# A nanobody against a bacterial response regulator

The target, a bacterial response regulator or one domain of it: MTSEAKRILVIEDDQQVRKLFQVKLSRLGYVVDEASDGNEGLSSCQKNRYDLVITDLVMPEKEGIETIIELKKDYSDIKIIAISGGGRLDPSNYLNIAKKLGANRVFTKPVEWDQMIEAVEKLTSEA

The starting nanobody (VHH): QVKLEESGGGLVQAGGSLRLSCAASERYAMSHNMAWFRQAPGAEREFVAVILPRGGRPYYADSVKGRFTISRDNAKVTVYLQMNNLKREDTAVYFCAVFVRRKNKGQMIVSTYWGQGTQVTVSS

Co-folded model of the target and the binder:
């Protein structure tokens, strides 16, 4: 059992983006689970305890906003990073909703990996 | 492209109520997240409430929870914001937004469309 390793869930419908997160975070020593939509992500949280959830806001099935709200309702201390595609134009307001509803950090895609890793390290360290 | 038109703003005494309306020009707007934001003079635009398309689930900023209610009427292609127990700090221009999810160059993106805003002024 690897209970000492920090456990991260990545919720992202784009398989290539999801795999990129998995590879980068696993190389840093995190145990990384993947989900392709918010419903799968919420189901995963019922089965496993995560130190951090990274979720895309714009997904075909369950909206990332709804996912964040349900996570914070059920796991009030869970740490959440929200990401949103669509470039730099007008994603800030959608990310603002995510922040106000419980996300700890928000990023636009493409993510700046140095900043993402820093956020992951901060949020998975002692609260 | 969808156009949004807000109405229902005005001057109201503290403790009073107003109901804002946001009519959308395209029915497909009802299939997307719709929200109210507000902007006081000199401040950044801030989130007020959002309503999800399926089930019509509403969510609120903490500052308005319990006082404001967002709802939608799919037949009238309209979203409402019922504002009760208004306070001076609620004074702002209120904007309706729709967050249209669509595919662009193989990626899912959000295109945000805004109304022109409606002024709400709460007097002491």
């Amino acid at each position: 059992m690897t209970s000492e390793a920090k456990r991260i869930l990545v919720i992202e419908d784009d398989q290539q983006v999801r795999k990129l997160f998995q590879v980068k975070l696993s190389r840093l020593g995190y145990v990384v689970d993947e989900a392709s939509d918010g419903n799968e992500g919420l189901s995963s949280c019922q089965k496993n305890r995560y130190d951090l959830v990274i979720t895309d806001l714009v997904m075909p099935e369950k909206e990332g906003i709804e996912t964040i709200i349900e996570l914070k309702k059920d796991y009030s201390d869970i740490k959440i990073i929200a990401i949103s595609g669509g470039g730099r134009l007008d994603p800030s307001n959608y990310l603002n909703i995510a922040k106000k509803l419980g996300a700890n950090r928000v990023f636009t895609k493409p993510v700046e990996w140095d900043q993402m890793i820093e956020a992951v390290e901060k949020l998975t360290s002692e609260a | 492209q969808v156009k949004l038109e807000e109405s229902g703003g005005g001057l109201v005494q503290a403790g009073g109520s107003l109901r804002l309306s946001c009519a959308a020009s395209e029915r497909y707007a009802m299939s997307h997240n719709m929200a109210w934001f507000r902007q006081a003079p000199g401040a950044e635009r801030e989130f007020v409430a959002v309503i999800l398309p399926r089930g019509g689930r509403p969510y609120y900023a903490d500052s308005v929870k319990g006082r404001f209610t967002i709802s939608r009427d799919n037949a009238k292609v309209t979203v409402y914001l019922q504002m009760n127990n208004l306070k001076r700090e609620d004074t702002a221009v209120y904007f309706c937004a729709v967050f249209v999810r669509r595919k662009n160059k193989g990626q899912m993106i959000v295109s945000t469309y805004w109304g022109q805003g409606t002024q709400v002024t709460v007097s002491s």

The site combined a helical face of the target (Ile65, Glu66, Ile69, Asn93, Tyr94, Ile97, Leu101) with two loops, Val58 to Glu63 and Gly85 to Pro91. Initially, the binder's framework residues Phe37, Phe47 and Trp114 lay against the helices, as did CDR2, while CDR3 spanned target Tyr94 and Val58.

Every structure and binding verdict here came from prediction, not measurement. Each variant was compared with the baseline, the best design up to that point. All changes were to the binder, and numbering is sequential along each chain.

## CDR3 and the glycine-rich loop

Where Ser111→Asp was made, predicted affinity climbed. Serine had no steady partner, whereas aspartate hydrogen-bonded to the backbone of target Arg88, and binder Ile109 settled against target Gly87. A carboxylate accepts hydrogen bonds well and may have helped fasten the two loops together. This variant became the baseline.

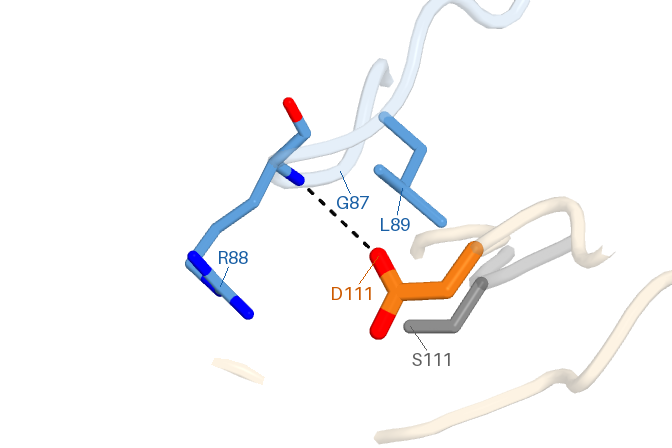
Ser111→Asp, with the old side chain gray, the new one orange, and target Gly87, Arg88 and Leu89 blue. Only one of the repeated predictions is pictured each time, with dashes for its possible hydrogen bonds; a bond that most other predictions lack is treated as absent in the text.

Phe99→Asn/Thr112→Ile was modeled next, and it appeared to impair binding severely. Phe99 had rested against target Tyr94 and Ile97, while Thr112 only grazed target Leu89 and Asp90. The variant could not be placed reliably and was dropped. Losing an aromatic ring from a hydrophobic patch was a plausible cause, though neither change was isolated.

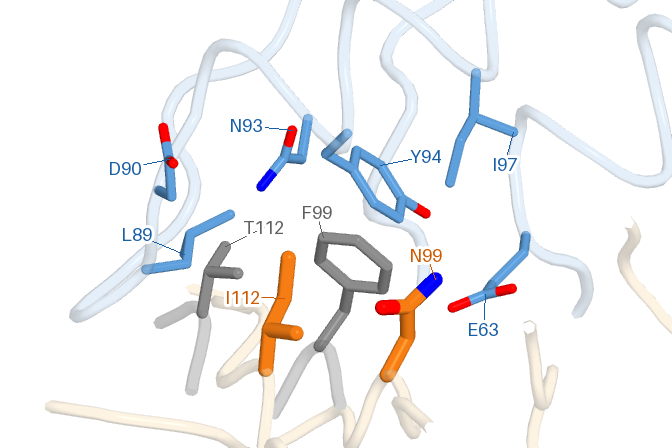
Phe99→Asn/Thr112→Ile, with target Leu89, Asp90, Tyr94 and Ile97.

With Leu52→Ile/Ile109→Leu, the binder was predicted to rank alongside the baseline, which was retained. Position 52 still met target Glu66, and position 109 kept target Gly85 and Gly87 but lost Gly86. Binder Arg54 gained a salt bridge to target Glu66. Exchanging these isomers preserved size and hydrophobicity, probably explaining the tolerance.

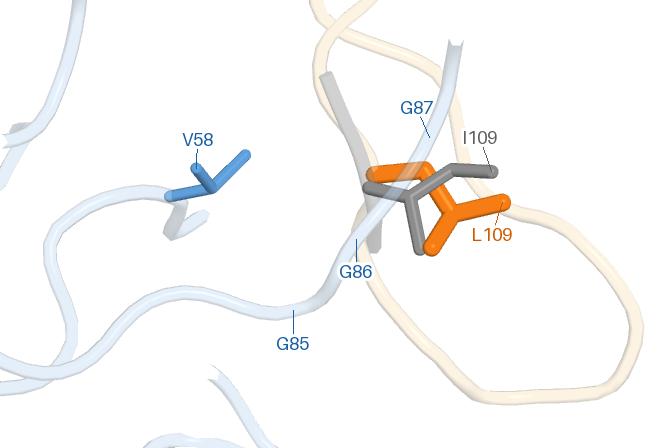
Ile109→Leu, with target Val58 and Gly85 to Gly87.

## CDR2 and the helices

Where Leu52→Asn/Arg54→Lys was made, computed affinity fell sharply, and the variant was discarded. Leu52 had leaned on target Glu66, while Arg54 had no consistent contact in the baseline. No dependable complex emerged, so the idea that position 52 needed a nonpolar side chain remained an inference.

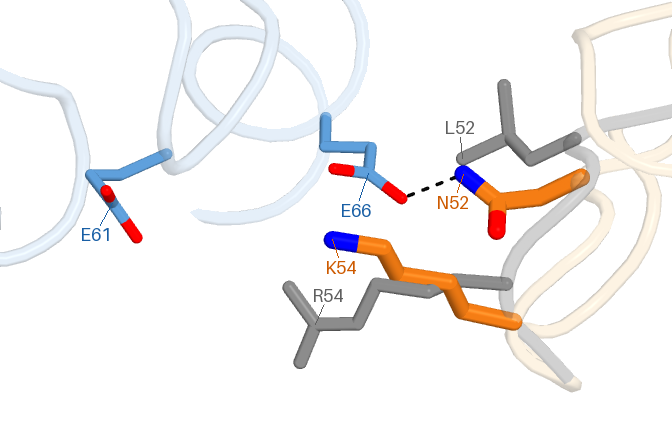
Leu52→Asn/Arg54→Lys, with target Glu61 and Glu66.

In the model, Val50→Asn/Tyr113→Gln appeared to weaken binding greatly. Val50 had touched target Ile97, and Tyr113 target Leu89. Polar amides are poor partners for such aliphatic side chains, so either change could have done harm, but the new binding geometry was too uncertain to interpret. The baseline stood.

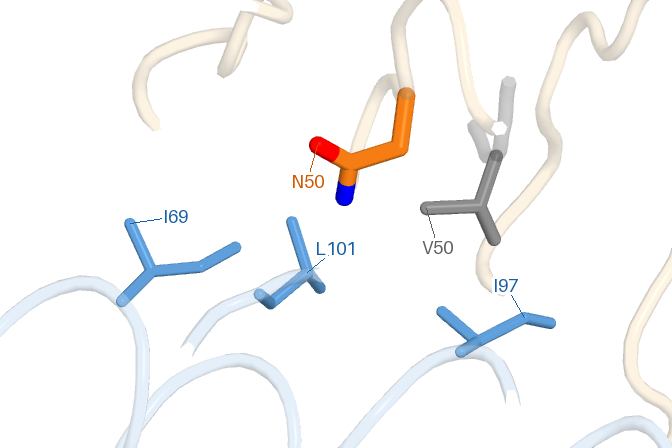
Val50→Asn, with target Ile69, Ile97 and Leu101.

## Around target Val58, Glu63 and Tyr94

With Val110→Trp, the binder was expected to rank below the baseline, so valine stayed. Both side chains reached target Val58 and Tyr94, but the variant lost a backbone-to-backbone hydrogen bond with target Gly87, and binder Arg101 lost contact with target Val58. The bulky indole probably disturbed a close fit.

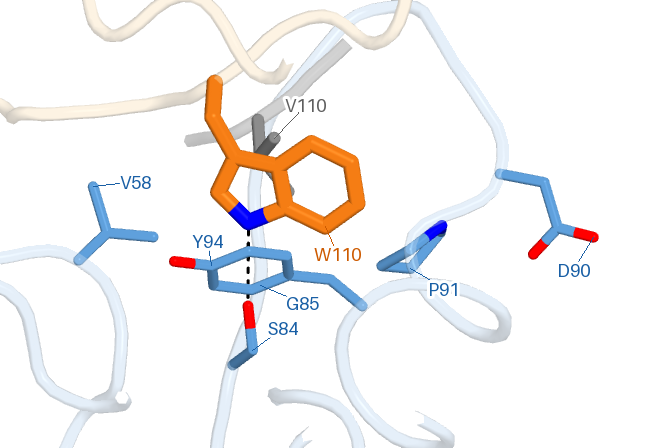
Val110→Trp, with target Val58, Gly85, Pro91 and Tyr94.

Where Asn33→Pro/Arg101→Lys was made, predicted affinity rose, and both changes were carried forward. Asn33 had hydrogen-bonded to target Glu63 and Tyr94; proline set its ring against them instead. Lys101 kept arginine's contact with target Val58 and its hydrogen bond to the target Met59 backbone, and formed a salt bridge with Glu63.

Elsewhere, binder Arg57 lost its salt bridge to target Glu66, and binder Asp111 traded its bond to target Arg88 for contact with Leu89. Snugger packing at 33, a better-placed charge at 101, or both may have outweighed those losses.

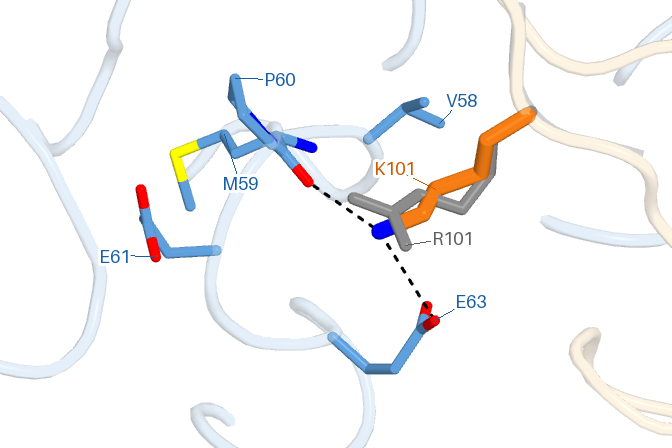
Arg101→Lys, with target Val58 to Glu61 and Glu63.

Modeling Pro33→Phe/Asp111→Ser suggested much weaker binding, and neither change was kept. Phe33 touched target Glu63 and Ile65 but no longer Tyr94, while Ser111 scarcely reached target Leu89. Binder Val110 and Tyr113 lost target Pro91 and Leu89, respectively. Phenylalanine may have been too large, although this variant also undid the favorable aspartate.

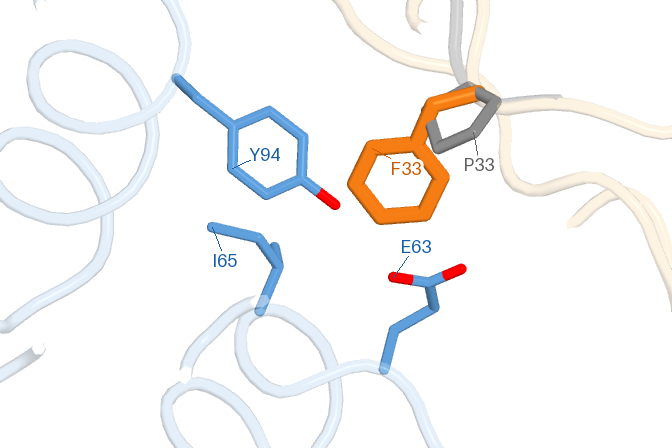
Pro33→Phe, with target Glu63, Ile65 and Tyr94.

With Phe99→Ser, the binder ranked far below the baseline in the prediction. The ring had covered target Asn93, Tyr94 and Ile97; serine reached only Tyr94. Binder Arg57 also came near the like-charged target Lys73, and binder Asp111 regained its bond to target Arg88. This single change showed the value of Phe99, most likely as a broad hydrophobic surface, and the ring was retained.

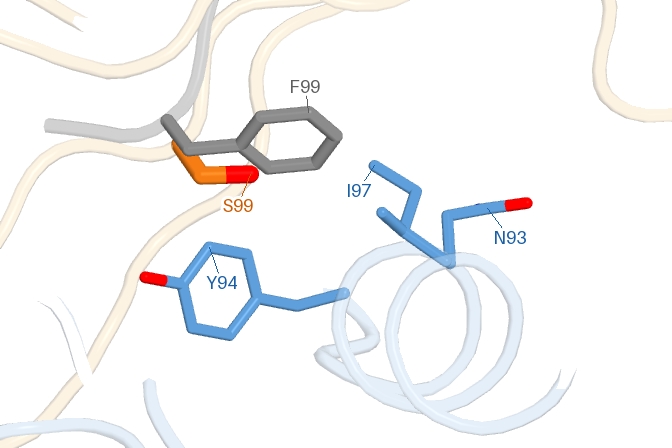
Phe99→Ser, with target Asn93, Tyr94 and Ile97.

Where Pro33→Gly/Phe99→Tyr was made, modeled affinity declined, leaving the baseline unchanged. Tyr99 preserved the ring's contacts and added a hydrogen bond to target Asn93, but Gly33 gave up target Glu63 and Tyr94. The missing proline ring was a likely cost, though a penalty for the added hydroxyl could not be excluded.

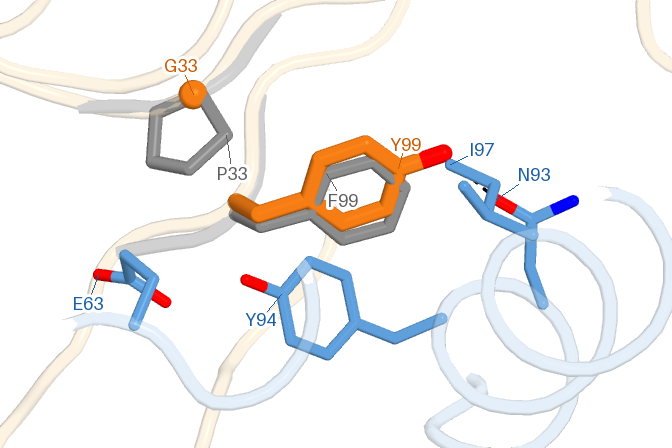
Pro33→Gly/Phe99→Tyr, with target Glu63, Asn93, Tyr94 and Ile97.

When modeled, Ala35→Phe/Met108→Trp appeared to impair binding heavily and was set aside. Ala35 had skimmed target Ile97, and phenylalanine managed only faint contacts with Ile65, Ile97 and Leu101. Flexible Met108 had followed target Val58, Met59 and Pro60, whereas tryptophan held only Pro60. The binder shifted, and its Pro33, Phe99 and Val110 each lost a contact, suggesting that the added bulk did not fit.

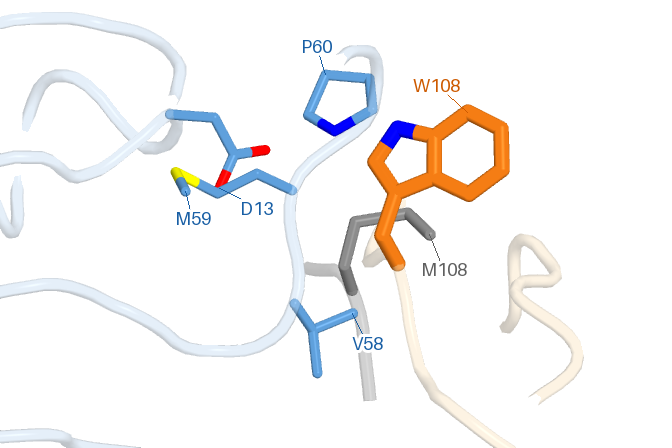
Met108→Trp, with target Asp13, Val58, Met59 and Pro60.

## The CDR2 and CDR3 flanks

With Gly55→Arg/Pro58→Gly, the binder was predicted to rank above the baseline and replaced it. Neither original residue had a stable target contact. Arg55 formed a salt bridge to target Glu66, despite lying near the positive target Lys62, and binder Asp111 recovered its bond to the target Arg88 backbone. The new charge pair may have helped, as may backbone freedom at Gly58, which made no steady contact itself.

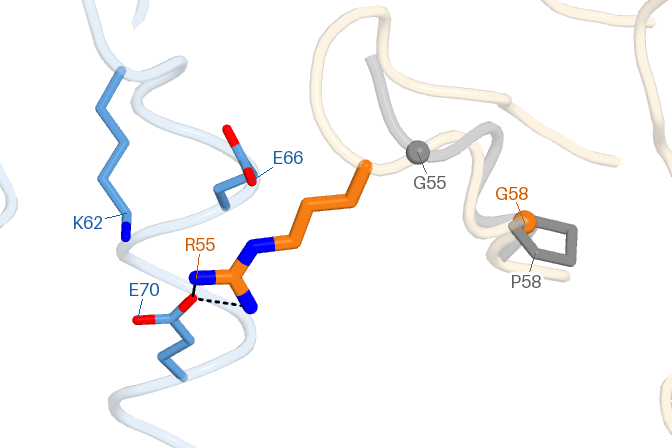
Gly55→Arg/Pro58→Gly, with target Lys62, Glu66 and Glu70.

Where Ile109→Pro was made, expected affinity dropped, and the change was rejected. Isoleucine had lain along target Gly85, Gly86 and Gly87, which proline hardly reached. Glycines leave their backbone open to close packing, and proline's constrained ring probably could not exploit it. A new hydrogen bond from binder Thr112 to the target Asp90 backbone did not compensate.

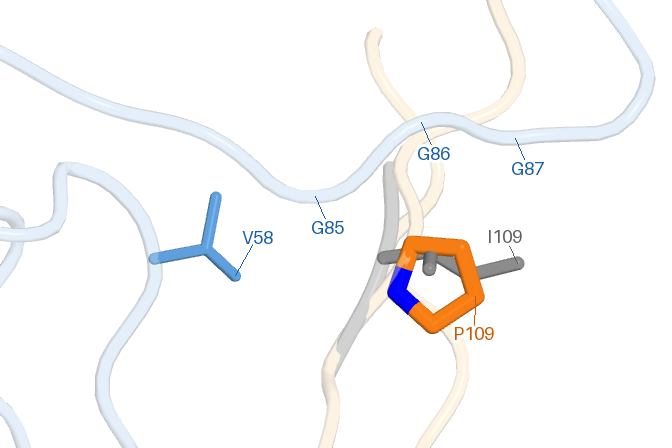
Ile109→Pro, with target Val58 and Gly85 to Gly87.

The model of Leu52→His/Lys101→Gly pointed to a large loss of binding, so the baseline held. His52 kept the contact with target Glu66 and added a hydrogen bond to it. Gly101, however, lost the salt bridge to target Glu63, the bond to the Met59 backbone and most contact with Val58. Removing lysine seemed the likelier cause, though it was not tested alone.

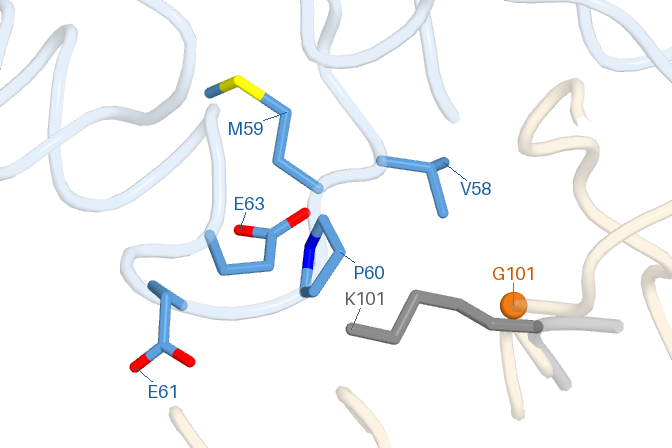
Lys101→Gly, with target Val58 to Glu61 and Glu63.

With Gly56→Ala/Asn104→Val, predicted binding was about level with the baseline, and the pair was not adopted. Neither position engaged the target steadily, before or after. New contacts from binder Pro53 to target Glu63 and binder Met108 to target Met59 brought no evident benefit.

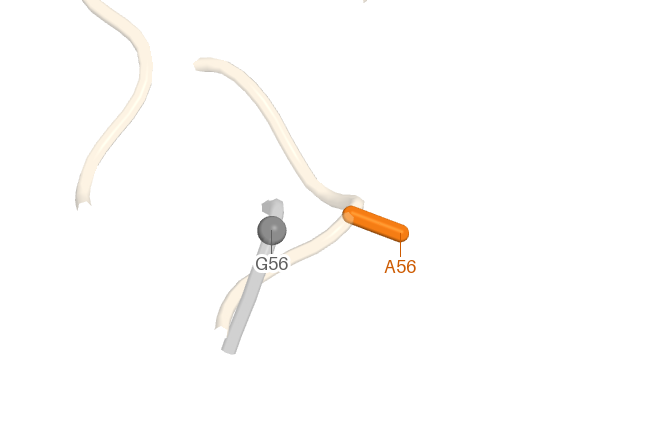
Gly56→Ala, with no target residue near enough to be drawn.

Where Pro53→Gly/Ile109→Val was made, computed affinity climbed, and both changes were kept. Gly53 gave up proline's marginal contact with target Glu63, while the smaller Val109 still covered target Gly85 to Gly87. Binder Met108 gained target Met59, binder Asp111 nestled against target Arg88, and binder Thr112 formed a backbone-to-backbone hydrogen bond with that arginine. Binder Arg55 lost its salt bridge to target Glu66. Closer seating of CDR3 may explain the gain, but either change could have produced it.

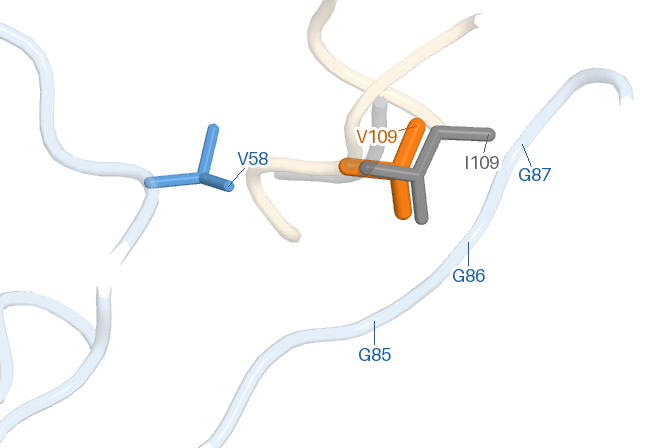
Ile109→Val, with target Val58 and Gly85 to Gly87.

## The whole interface

That last variant was the best overall and was predicted to bind far better than the start. It carried Asn33→Pro/Pro53→Gly/Gly55→Arg/Pro58→Gly/Arg101→Lys/Ile109→Val/Ser111→Asp.

Its sequence: QVKLEESGGGLVQAGGSLRLSCAASERYAMSHPMAWFRQAPGAEREFVAVILGRRGRGYYADSVKGRFTISRDNAKVTVYLQMNNLKREDTAVYFCAVFVKRKNKGQMVVDTYWGQGTQVTVSS

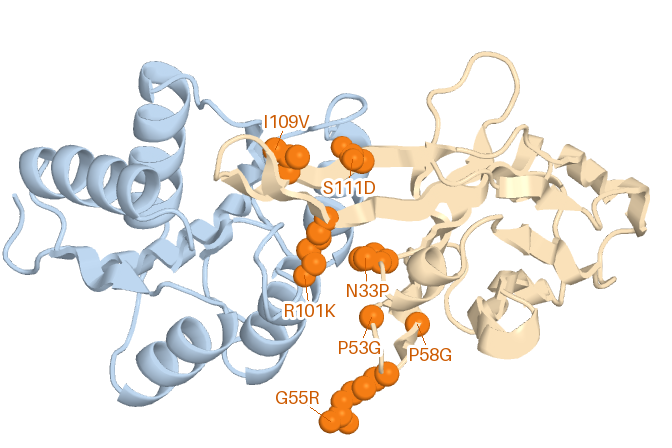
The final complex, with the target pale blue, the binder pale orange and side chains differing from the start as orange spheres.

On the target's helices, the predictions favored a hydrophobic binder surface: phenylalanine at 99 over target Tyr94 and Ile97 and, on the evidence of paired changes, proline at 33, valine at 50 and leucine or isoleucine at 52. Binder Phe37, Phe47, Tyr59 and Trp114 completed this surface but were never varied.

Along the target's loops, they favored lysine at binder position 101, pairing with target Glu63 and the Met59 backbone, with flexible methionine at 108. Branched aliphatic residues at 109 and 110 and aspartate at 111 suited the exposed backbone from target Gly85 to Arg88. Support for binder Gly53, Arg55 and Gly58 was less direct, since each arrived with another change and none held a steady final contact.

The predictions disfavored small polar replacements for hydrophobic contacts, proline at 109 and tryptophan at 110. They also went against variants that cut 33 or 101 down to glycine or put large aromatics at 33, 35 or 108.